User: The target is an AlpA family phage regulatory protein from Methylococcaceae, possibly just one domain of it: MKQFFPSTIQFRKLPDVKESTGDSRTTHYRKIQDGLMTRPVSRGGGRVAWPGYEIDAINRARVSGFRDEAIKDLVTKLHELRSLETWA
The binder is a 118-residue nanobody, and this is the starting design: QVQLVESGGGLVQAGGSLRLSCVVSGSISSIYIMGWYRQAPGKQRELVAAILFDGVTKYVDSVKGRFTISKDNAKKTVYLQMNSLKPEDTADYFCNLLTLSGGAITVWGQGTQVTVSS

Computed backbone of the complex, before any changes:
Amino acid sequence: MKQFFPSTIQFRKLPDVKESTGDSRTTHYRKIQDGLMTRPVSRGGGRVAWPGYEIDAINRARVSGFRDEAIKDLVTKLHELRSLETWA
Amino acid sequence: QVQLVESGGGLVQAGGSLRLSCVVSGSISSIYIMGWYRQAPGKQRELVAAILFDGVTKYVDSVKGRFTISKDNAKKTVYLQMNSLKPEDTADYFCNLLTLSGGAITVWGQGTQVTVSS
């Protein structure tokens, strides 16, 4: 029997991500290069977005005081999870 | 020190069900990801299902609708309910935990065998 309340991926565009993180566009993309943020997902036509749960996980780790080394490992795991499908 | 203990594997006929358990001992942070991986003979280990600390679940396509990952925070236990089992689900099943503690810590269990007979 399927769960009655399956997980749903909500995508956040850059303005919403910036509001969530407090980072500038430049900082956000620098973090991606440094492995401190997940890479965007293409939405076609040159548009990109980020799964909300990834942003939330990274934010909660930073609020909890974890340093960049832990954040990089979390980001690596979050990318690995993208090979799986989320049930909506 | 964090340890994982899997249980619930065994021999089952095709179409049957099994429930795997993974009990976490030791202290873990509120930021974690737990997953079930499986490895069949001669194949690479594959991630089958994962659950994040906030309850988000993910599944490989071949098990969607048949397997359910869940957690019980009070018991520090993650479950994999496996229904409608097929012979191709035969594998060693491993629990994996990523938890943040200073840096990131990755822990593996020793595995539990699932054998699905025709």
Where on the target does the nanobody sit?

Reply: Mostly on helical surface. In the starting model, CDR1 and CDR2 lie over target residues Y53, A57, R60 and A61, while CDR3 reaches F66, D73 and K77. Framework residues and the end of CDR2 cover L81, L84, E85 and W87. The surface mixes greasy patches with charges: R60 and K77 are positive, D73, E80 and E85 negative. Numbers simply count along each chain as shown, not by an antibody scheme. Nobody has measured binding here; the structures and the outcomes are all computed. Each candidate is compared with the template, meaning the best design so far.

User: Start with L52T in CDR2. In the template, L52 rests against target Y53 and L81. What does threonine do there?

Reply: L52T is predicted to bind more weakly, so the template stays. The model finds no trustworthy placement for T52, so its new contacts can't be read. A likely reason is that threonine is smaller and more polar than leucine, and so a poorer partner for Y53 and L81.

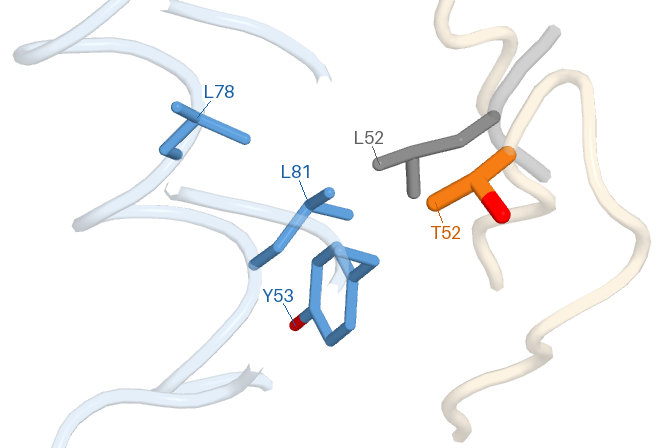
Close-up of L52T, with the old side chain in gray, the new one in orange and target residues Y53, L78 and L81 in blue. Only one of the repeated predictions is pictured each time, with dashes for its possible hydrogen bonds; the text follows the consensus of the predictions, so the two can differ.

User: Next door, F53 covers target A57 and R60. What about F53W, a larger aromatic?

Reply: Predicted binding is weaker, and F53 is kept. Tryptophan is still aromatic, so the loss may come from its extra bulk. The modelled position of W53 is too uncertain to show which contacts survive.

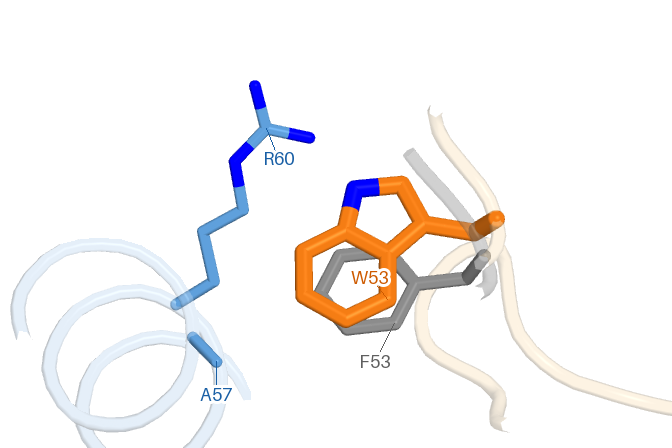
Close-up of F53W with target residues A57 and R60.

User: In CDR1, S29 only grazes target F66. Does S29L make more of that neighbor?

Reply: No, S29L is computed to be unfavorable, and the template is unchanged. A greasy side chain near a phenylalanine sounds reasonable, but the model can't place L29 reliably, and the contacts don't explain the result.

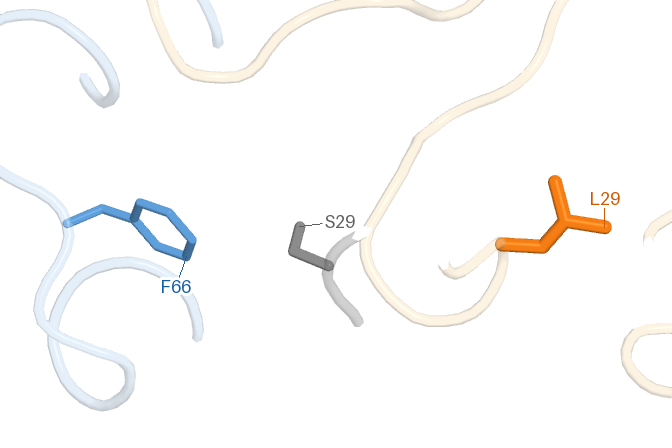
Close-up of S29L, laid onto the earlier design's pose, with target residue F66.

User: Now a triple candidate, S30Y+F53Q+N96D. S30 has no steady contact, F53 covers A57 and R60, and CDR3's N96 hydrogen-bonds to target K77.

Reply: Together they are predicted to weaken binding, so none is carried forward. Glutamine gives up the aromatic ring at 53, which may contribute. D96 could in principle pair with positive K77, but no dependable pose shows that it does. With three replacements at once, the blame can't be divided.

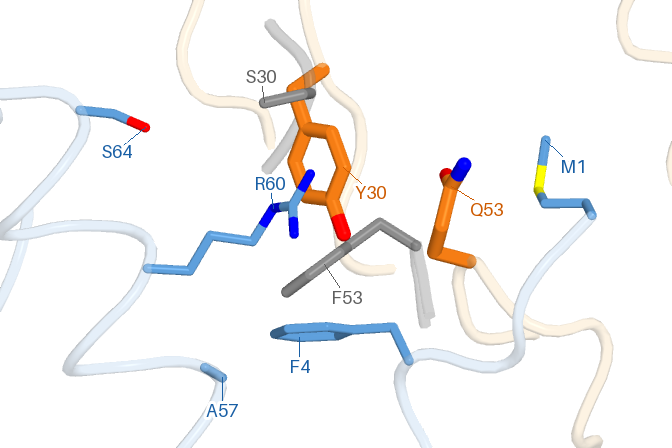
Close-up of F53Q and S30Y with target residues M1, F4, A57, R60 and S64.

User: What about L52F+F53Q+V56Q, all in CDR2? The template has L52 on Y53 and L81, F53 on A57 and R60, and V56 on Y53.

Reply: Predicted affinity decreases, and the template stands. Two of the three replacements put a polar amide where a hydrophobic side chain was touching the target, a plausible cost. The new arrangement isn't modelled with confidence, and L52F can't be judged separately.

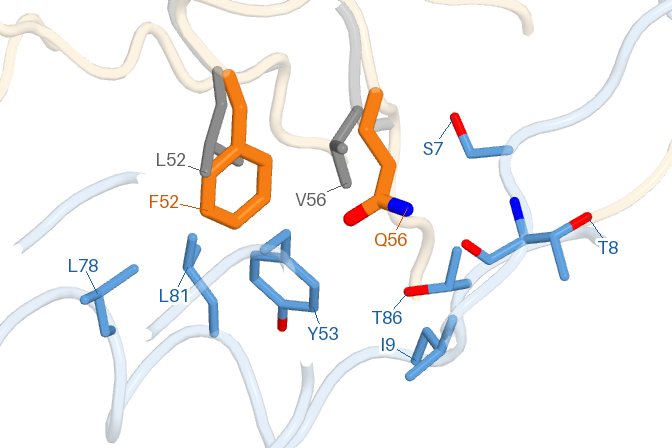
Close-up of L52F and V56Q, laid onto the earlier design's pose, with target residues S7, T8, I9, Y53, L78, L81 and T86.

User: Then G55R+T57D+Y59F. G55 makes no steady contact, T57 brushes S7, T86 and W87, and Y59 lies on W87 while its backbone pairs with that of E85.

Reply: This candidate is predicted to bind more weakly and is dropped. It brings in two charges and removes the tyrosine hydroxyl, but without a reliable pose the contacts can't say which change matters.

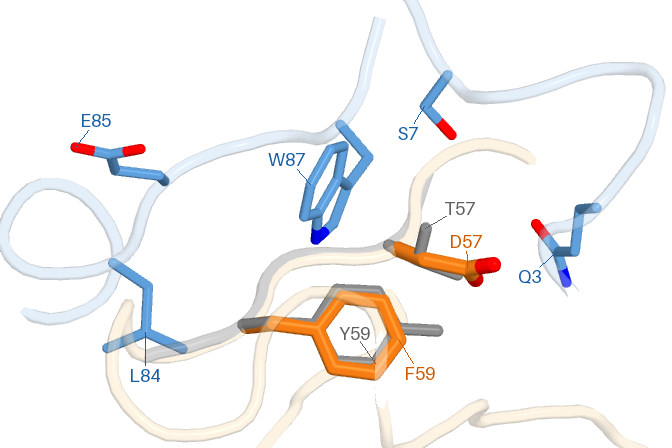
Close-up of T57D and Y59F, laid onto the earlier design's pose, with target residues Q3, S7, L84, E85 and W87.

User: Consider G55S+G103N+A104L. In CDR3, G103 skims target A70 and A104 sits against D73; G55 still touches nothing steadily.

Reply: Predicted binding is weaker, and the template remains. Both CDR3 replacements are bulkier than what they replace, so crowding is a fair guess. The model gives no firm position for any of the new side chains, and the three effects can't be separated.

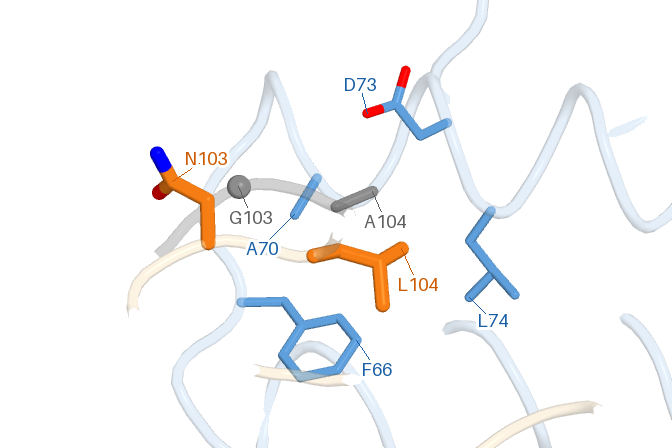
Close-up of A104L and G103N with target residues F66, A70, D73 and L74.

User: How about F53I+V56L+L98Y? L98 is a CDR3 residue resting on target K77.

Reply: Predicted affinity is about unchanged, so the template is kept. Y98 gains hydrogen bonds to D73 and to the backbone of L74, and it covers L74 and K77. L56 stays on Y53. Against that, I53 now only skims R60, and three contacts disappear: Y37 with E80, L47 with E80, and N96 with K77. The gains and losses may roughly cancel.

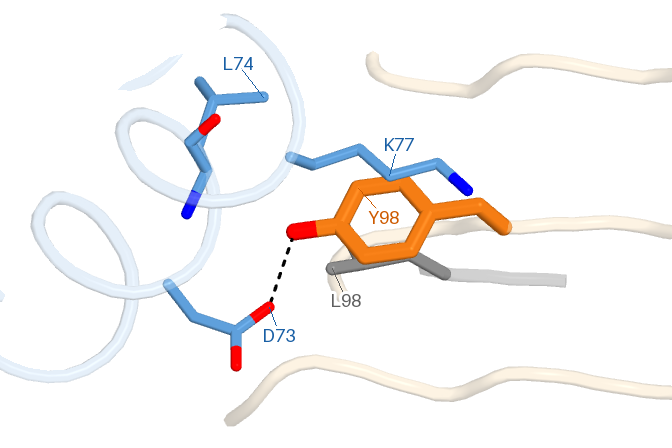
Close-up of L98Y with target residues D73, L74 and K77.

User: Back to A104, which sits against target D73. What does A104V do alone?

Reply: It is predicted to weaken binding, and alanine stays. Valine is only modestly larger, so the spot may have little room to spare, though the uncertain pose can't confirm it.

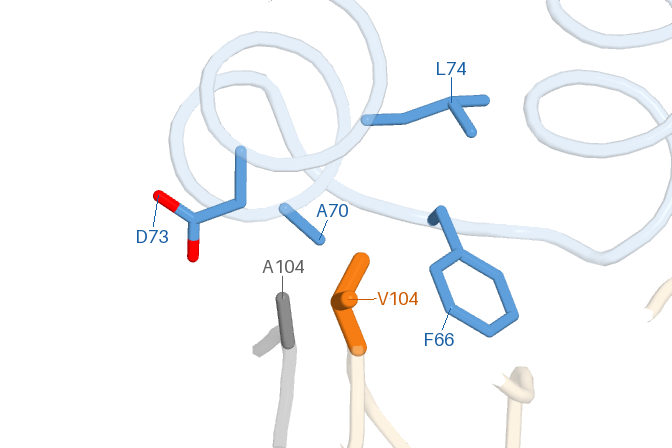
Close-up of A104V with target residues F66, A70, D73 and L74.

User: And S29K, a long positive side chain beside F66?

Reply: S29K is computed to be unfavorable, and S29 is retained. Leucine at this position also lowers predicted affinity. What lysine and leucine share is size, so a larger side chain may simply not suit the spot. K29 has no well-defined placement to check this against.

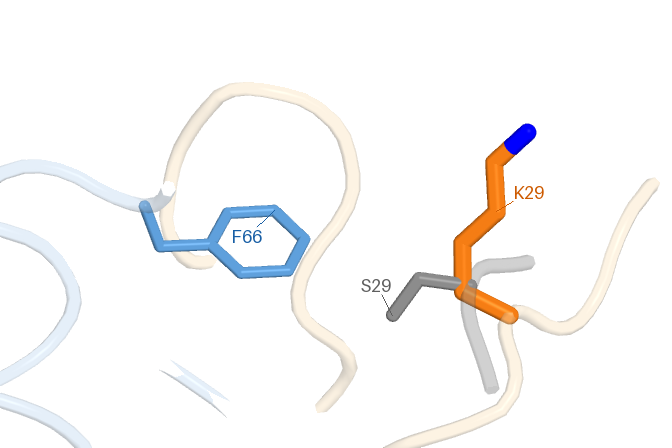
Close-up of S29K with target residue F66.

User: V56 touches only target Y53. What happens with V56F?

Reply: V56F is predicted to bind more tightly, and it enters the template. F56 keeps Y53 and also reaches S7, T8, I9 and T86. Nearby, T57 gains a hydrogen bond to S7, and K58 now lies against E85. The larger aromatic side chain probably helps by covering more of the target's surface.

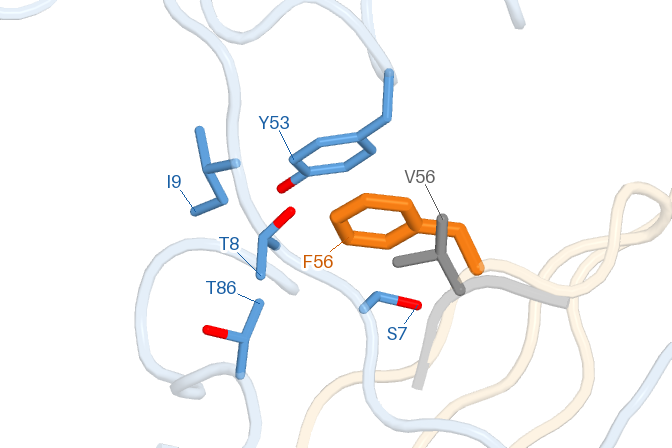
Close-up of V56F with target residues S7, T8, I9, Y53 and T86.

User: On that template, try K58L+Y59W+L98F. K58 hydrogen-bonds to Y53 and to the backbone of L81 and L84, and also lies against L81, L84 and E85. Y59 covers W87 and pairs with E85 through its backbone. L98 rests on K77.

Reply: Predicted binding is stronger, and all three join the template. L58 gives up the hydrogen bonds but packs against Y53 and L81. W59 leaves W87 for P6. F98 spreads over D73, L74 and K77, and S29 now settles on F66. Greater hydrophobic contact is a reasonable explanation, but the three arrive together, so none earns the credit alone.

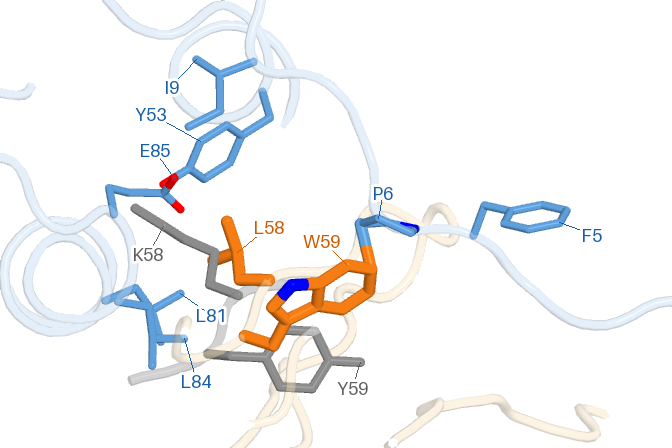
Close-up of K58L and Y59W with target residues F5, P6, I9, Y53, L81, L84 and E85.

User: T106, in CDR3, has no steady contact. What about T106D?

Reply: T106D is computed to be favorable and becomes part of the template. D106 forms a salt bridge with target K77, the likely benefit, although it also sits near E80, which has the same charge. Elsewhere, I51 and T57 now touch F4, and T57 hydrogen-bonds to the backbone of F5. S29 loses F66, and T68 loses F4.

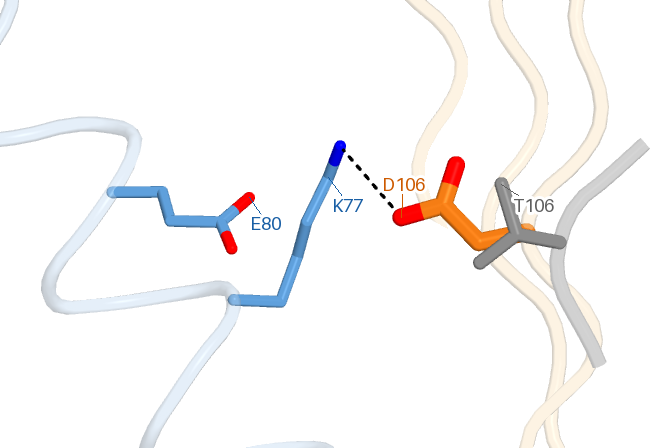
Close-up of T106D with target residues K77 and E80.

User: Does L52D work on this template, where L52 lies against Y53?

Reply: It is predicted to bind far more weakly, so L52 stays. D52 just grazes Y53. Neighboring D54 gains a salt bridge with R60, but I51 and T57 lose F4, and I69 loses its backbone pairing with F4. A negative charge is probably a poor substitute for a greasy side chain against Y53.

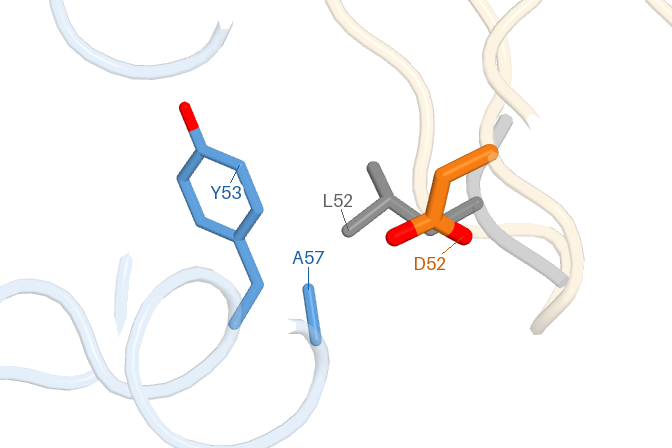
Close-up of L52D with target residues Y53 and A57.

User: What about F56I+W59Y+D106S? In the template, F56 covers S7, T8, I9 and Y53, W59 lies on P6, and D106 pairs with K77.

Reply: Predicted affinity decreases, and the template is unchanged. I56 keeps only Y53, Y59 just skims L84, E85 and W87, and S106 makes no steady contact. The whole pose shifts, and I51 and T57 lose F4. Smaller side chains and a missing charge may all contribute, but their shares are unknown.

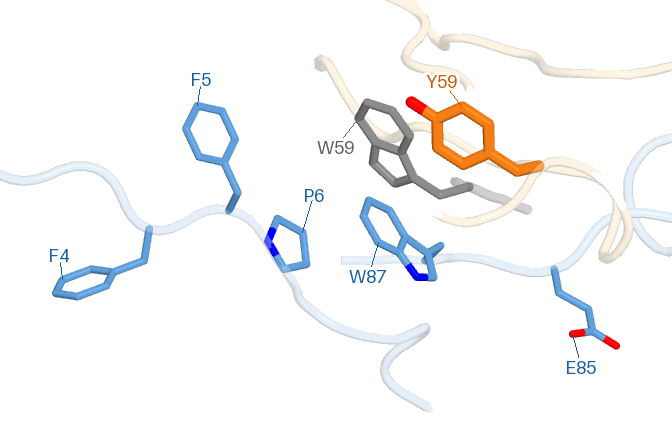
Close-up of W59Y with target residues F4, F5, P6, E85 and W87.

User: Now I33L+T57I+N96D. I33 rests on target L81, and N96 hydrogen-bonds to K77. T57 touches F4, and its side chain hydrogen-bonds to S7 and to the backbone of F5 and S7; its own backbone also bonds to S7.

Reply: This candidate is predicted to bind much more weakly, and nothing carries over. Isoleucine can't make threonine's side-chain hydrogen bonds, which may be part of the cost. The model offers no settled pose, and the other two replacements could matter as well.

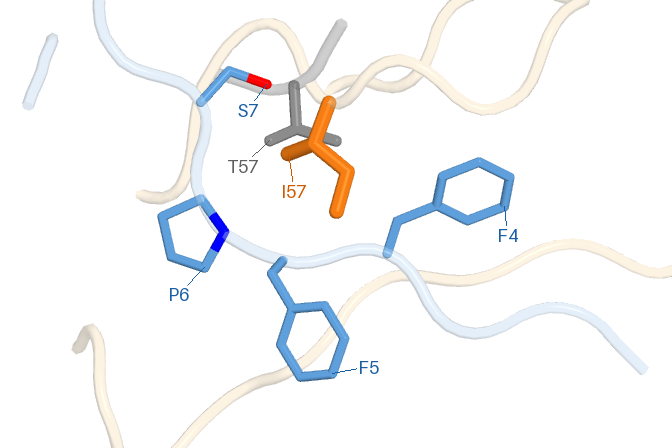
Close-up of T57I, laid onto the earlier design's pose, with target residues F4, F5, P6 and S7.

User: And I33L+L58V+G102M? L58 packs against Y53 and L81, while G102 only skims A70.

Reply: Predicted binding is far weaker, and the template holds. L33 touches K77 as well as L81, yet V58 swaps Y53 and L81 for F4, and M102 finds no steady contact. I51 and T57 also lose F4, and T57 its bond to the F5 backbone. Valine's shorter side chain may reach less well at 58, but the combination doesn't isolate it.

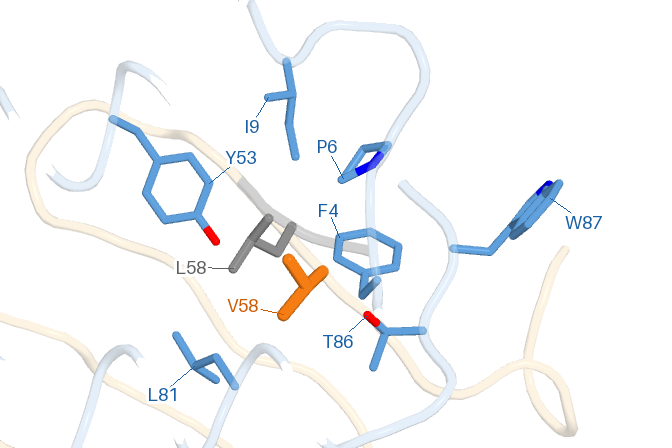
Close-up of L58V with target residues F4, P6, I9, Y53, L81, T86 and W87.

User: What if D106, the partner of K77, becomes proline in D106P?

Reply: D106P is predicted to weaken binding by a large margin, so aspartate stays. P106 has no charge to offer K77, and the salt bridge goes, a likely part of the loss. S70 gains F4, but I51, T57 and I69 lose their contacts with it.

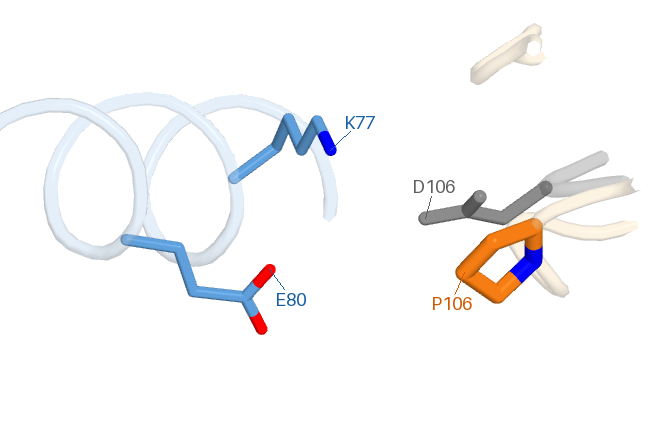
Close-up of D106P with target residues K77 and E80.

User: Last comes F98Y. F98 covers D73, L74 and K77; does a hydroxyl help?

Reply: It is computed to be strongly unfavorable, and F98 remains. Y98 hydrogen-bonds to the L74 backbone and still covers L74 and K77, but it no longer packs on D73. The salt bridge between D106 and K77 also disappears, as does the backbone pairing of K71 with K2. Losing that charge pair may outweigh the new hydrogen bond.

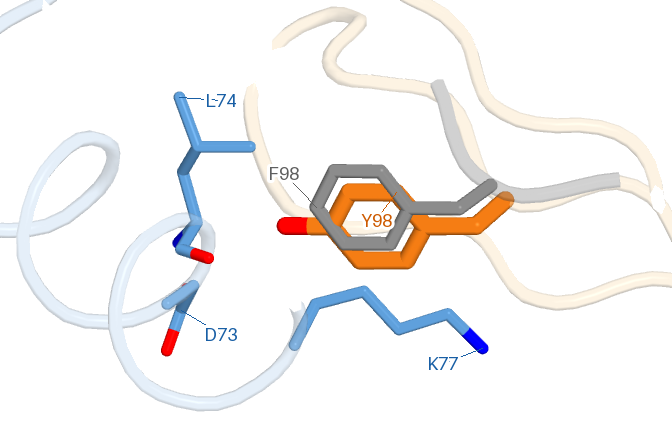
Close-up of F98Y with target residues D73, L74 and K77.

User: So which design finishes best, and how does it compare with the start?

Reply: The best is the template carrying V56F+K58L+Y59W+L98F+T106D. It is predicted to bind far more tightly than the starting design, with a confidently modelled interface. Its sequence is: QVQLVESGGGLVQAGGSLRLSCVVSGSISSIYIMGWYRQAPGKQRELVAAILFDGFTLWVDSVKGRFTISKDNAKKTVYLQMNSLKPEDTADYFCNLFTLSGGAIDVWGQGTQVTVSS

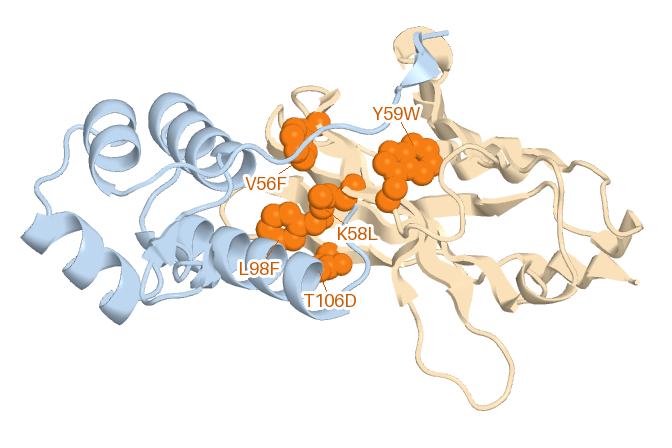
The whole final complex, with the target in pale blue, the binder in pale orange and the side chains that differ from the start as orange spheres.

User: What does this target want from a binder, then?

Reply: The predictions favor a broad hydrophobic CDR2 with a few well-placed polar contacts. At 52, leucine suits Y53: threonine lowers predicted affinity and aspartate lowers it greatly, while phenylalanine appears only in a losing combination. At 53, phenylalanine over A57 and R60 is preferred to tryptophan. Glutamine there appears only in losing groups, and isoleucine in a group that changes little. At 56, phenylalanine beats valine by itself, reaching S7, T8 and I9 as well as Y53.

L58, W59 and F98 are favored as a set, so their separate worth is less certain. Valine at 58 and tyrosine at 59 appear in weaker combinations, whereas F98Y alone shows a clear preference for phenylalanine over D73, L74 and K77.

For charge, K77 is the residue to answer. Aspartate at 106 improves on threonine, and proline there is very costly. N96 also hydrogen-bonds to K77; aspartate at 96 occurs only in losing groups, so its own effect is unknown. T57 is worth keeping for its bonds to F5 and S7, though its replacements, too, were never tested alone.

What to avoid is bulk at 104, where alanine is preferred to valine, and at 29, where both leucine and lysine weaken predicted binding. Larger side chains at G55, G102 and G103 appear only in losing combinations, which is a reason for caution rather than a rule. A polar or charged side chain facing Y53 from position 52 also looks unwise. All of this describes what the model prefers; whether any of these designs really binds is unknown.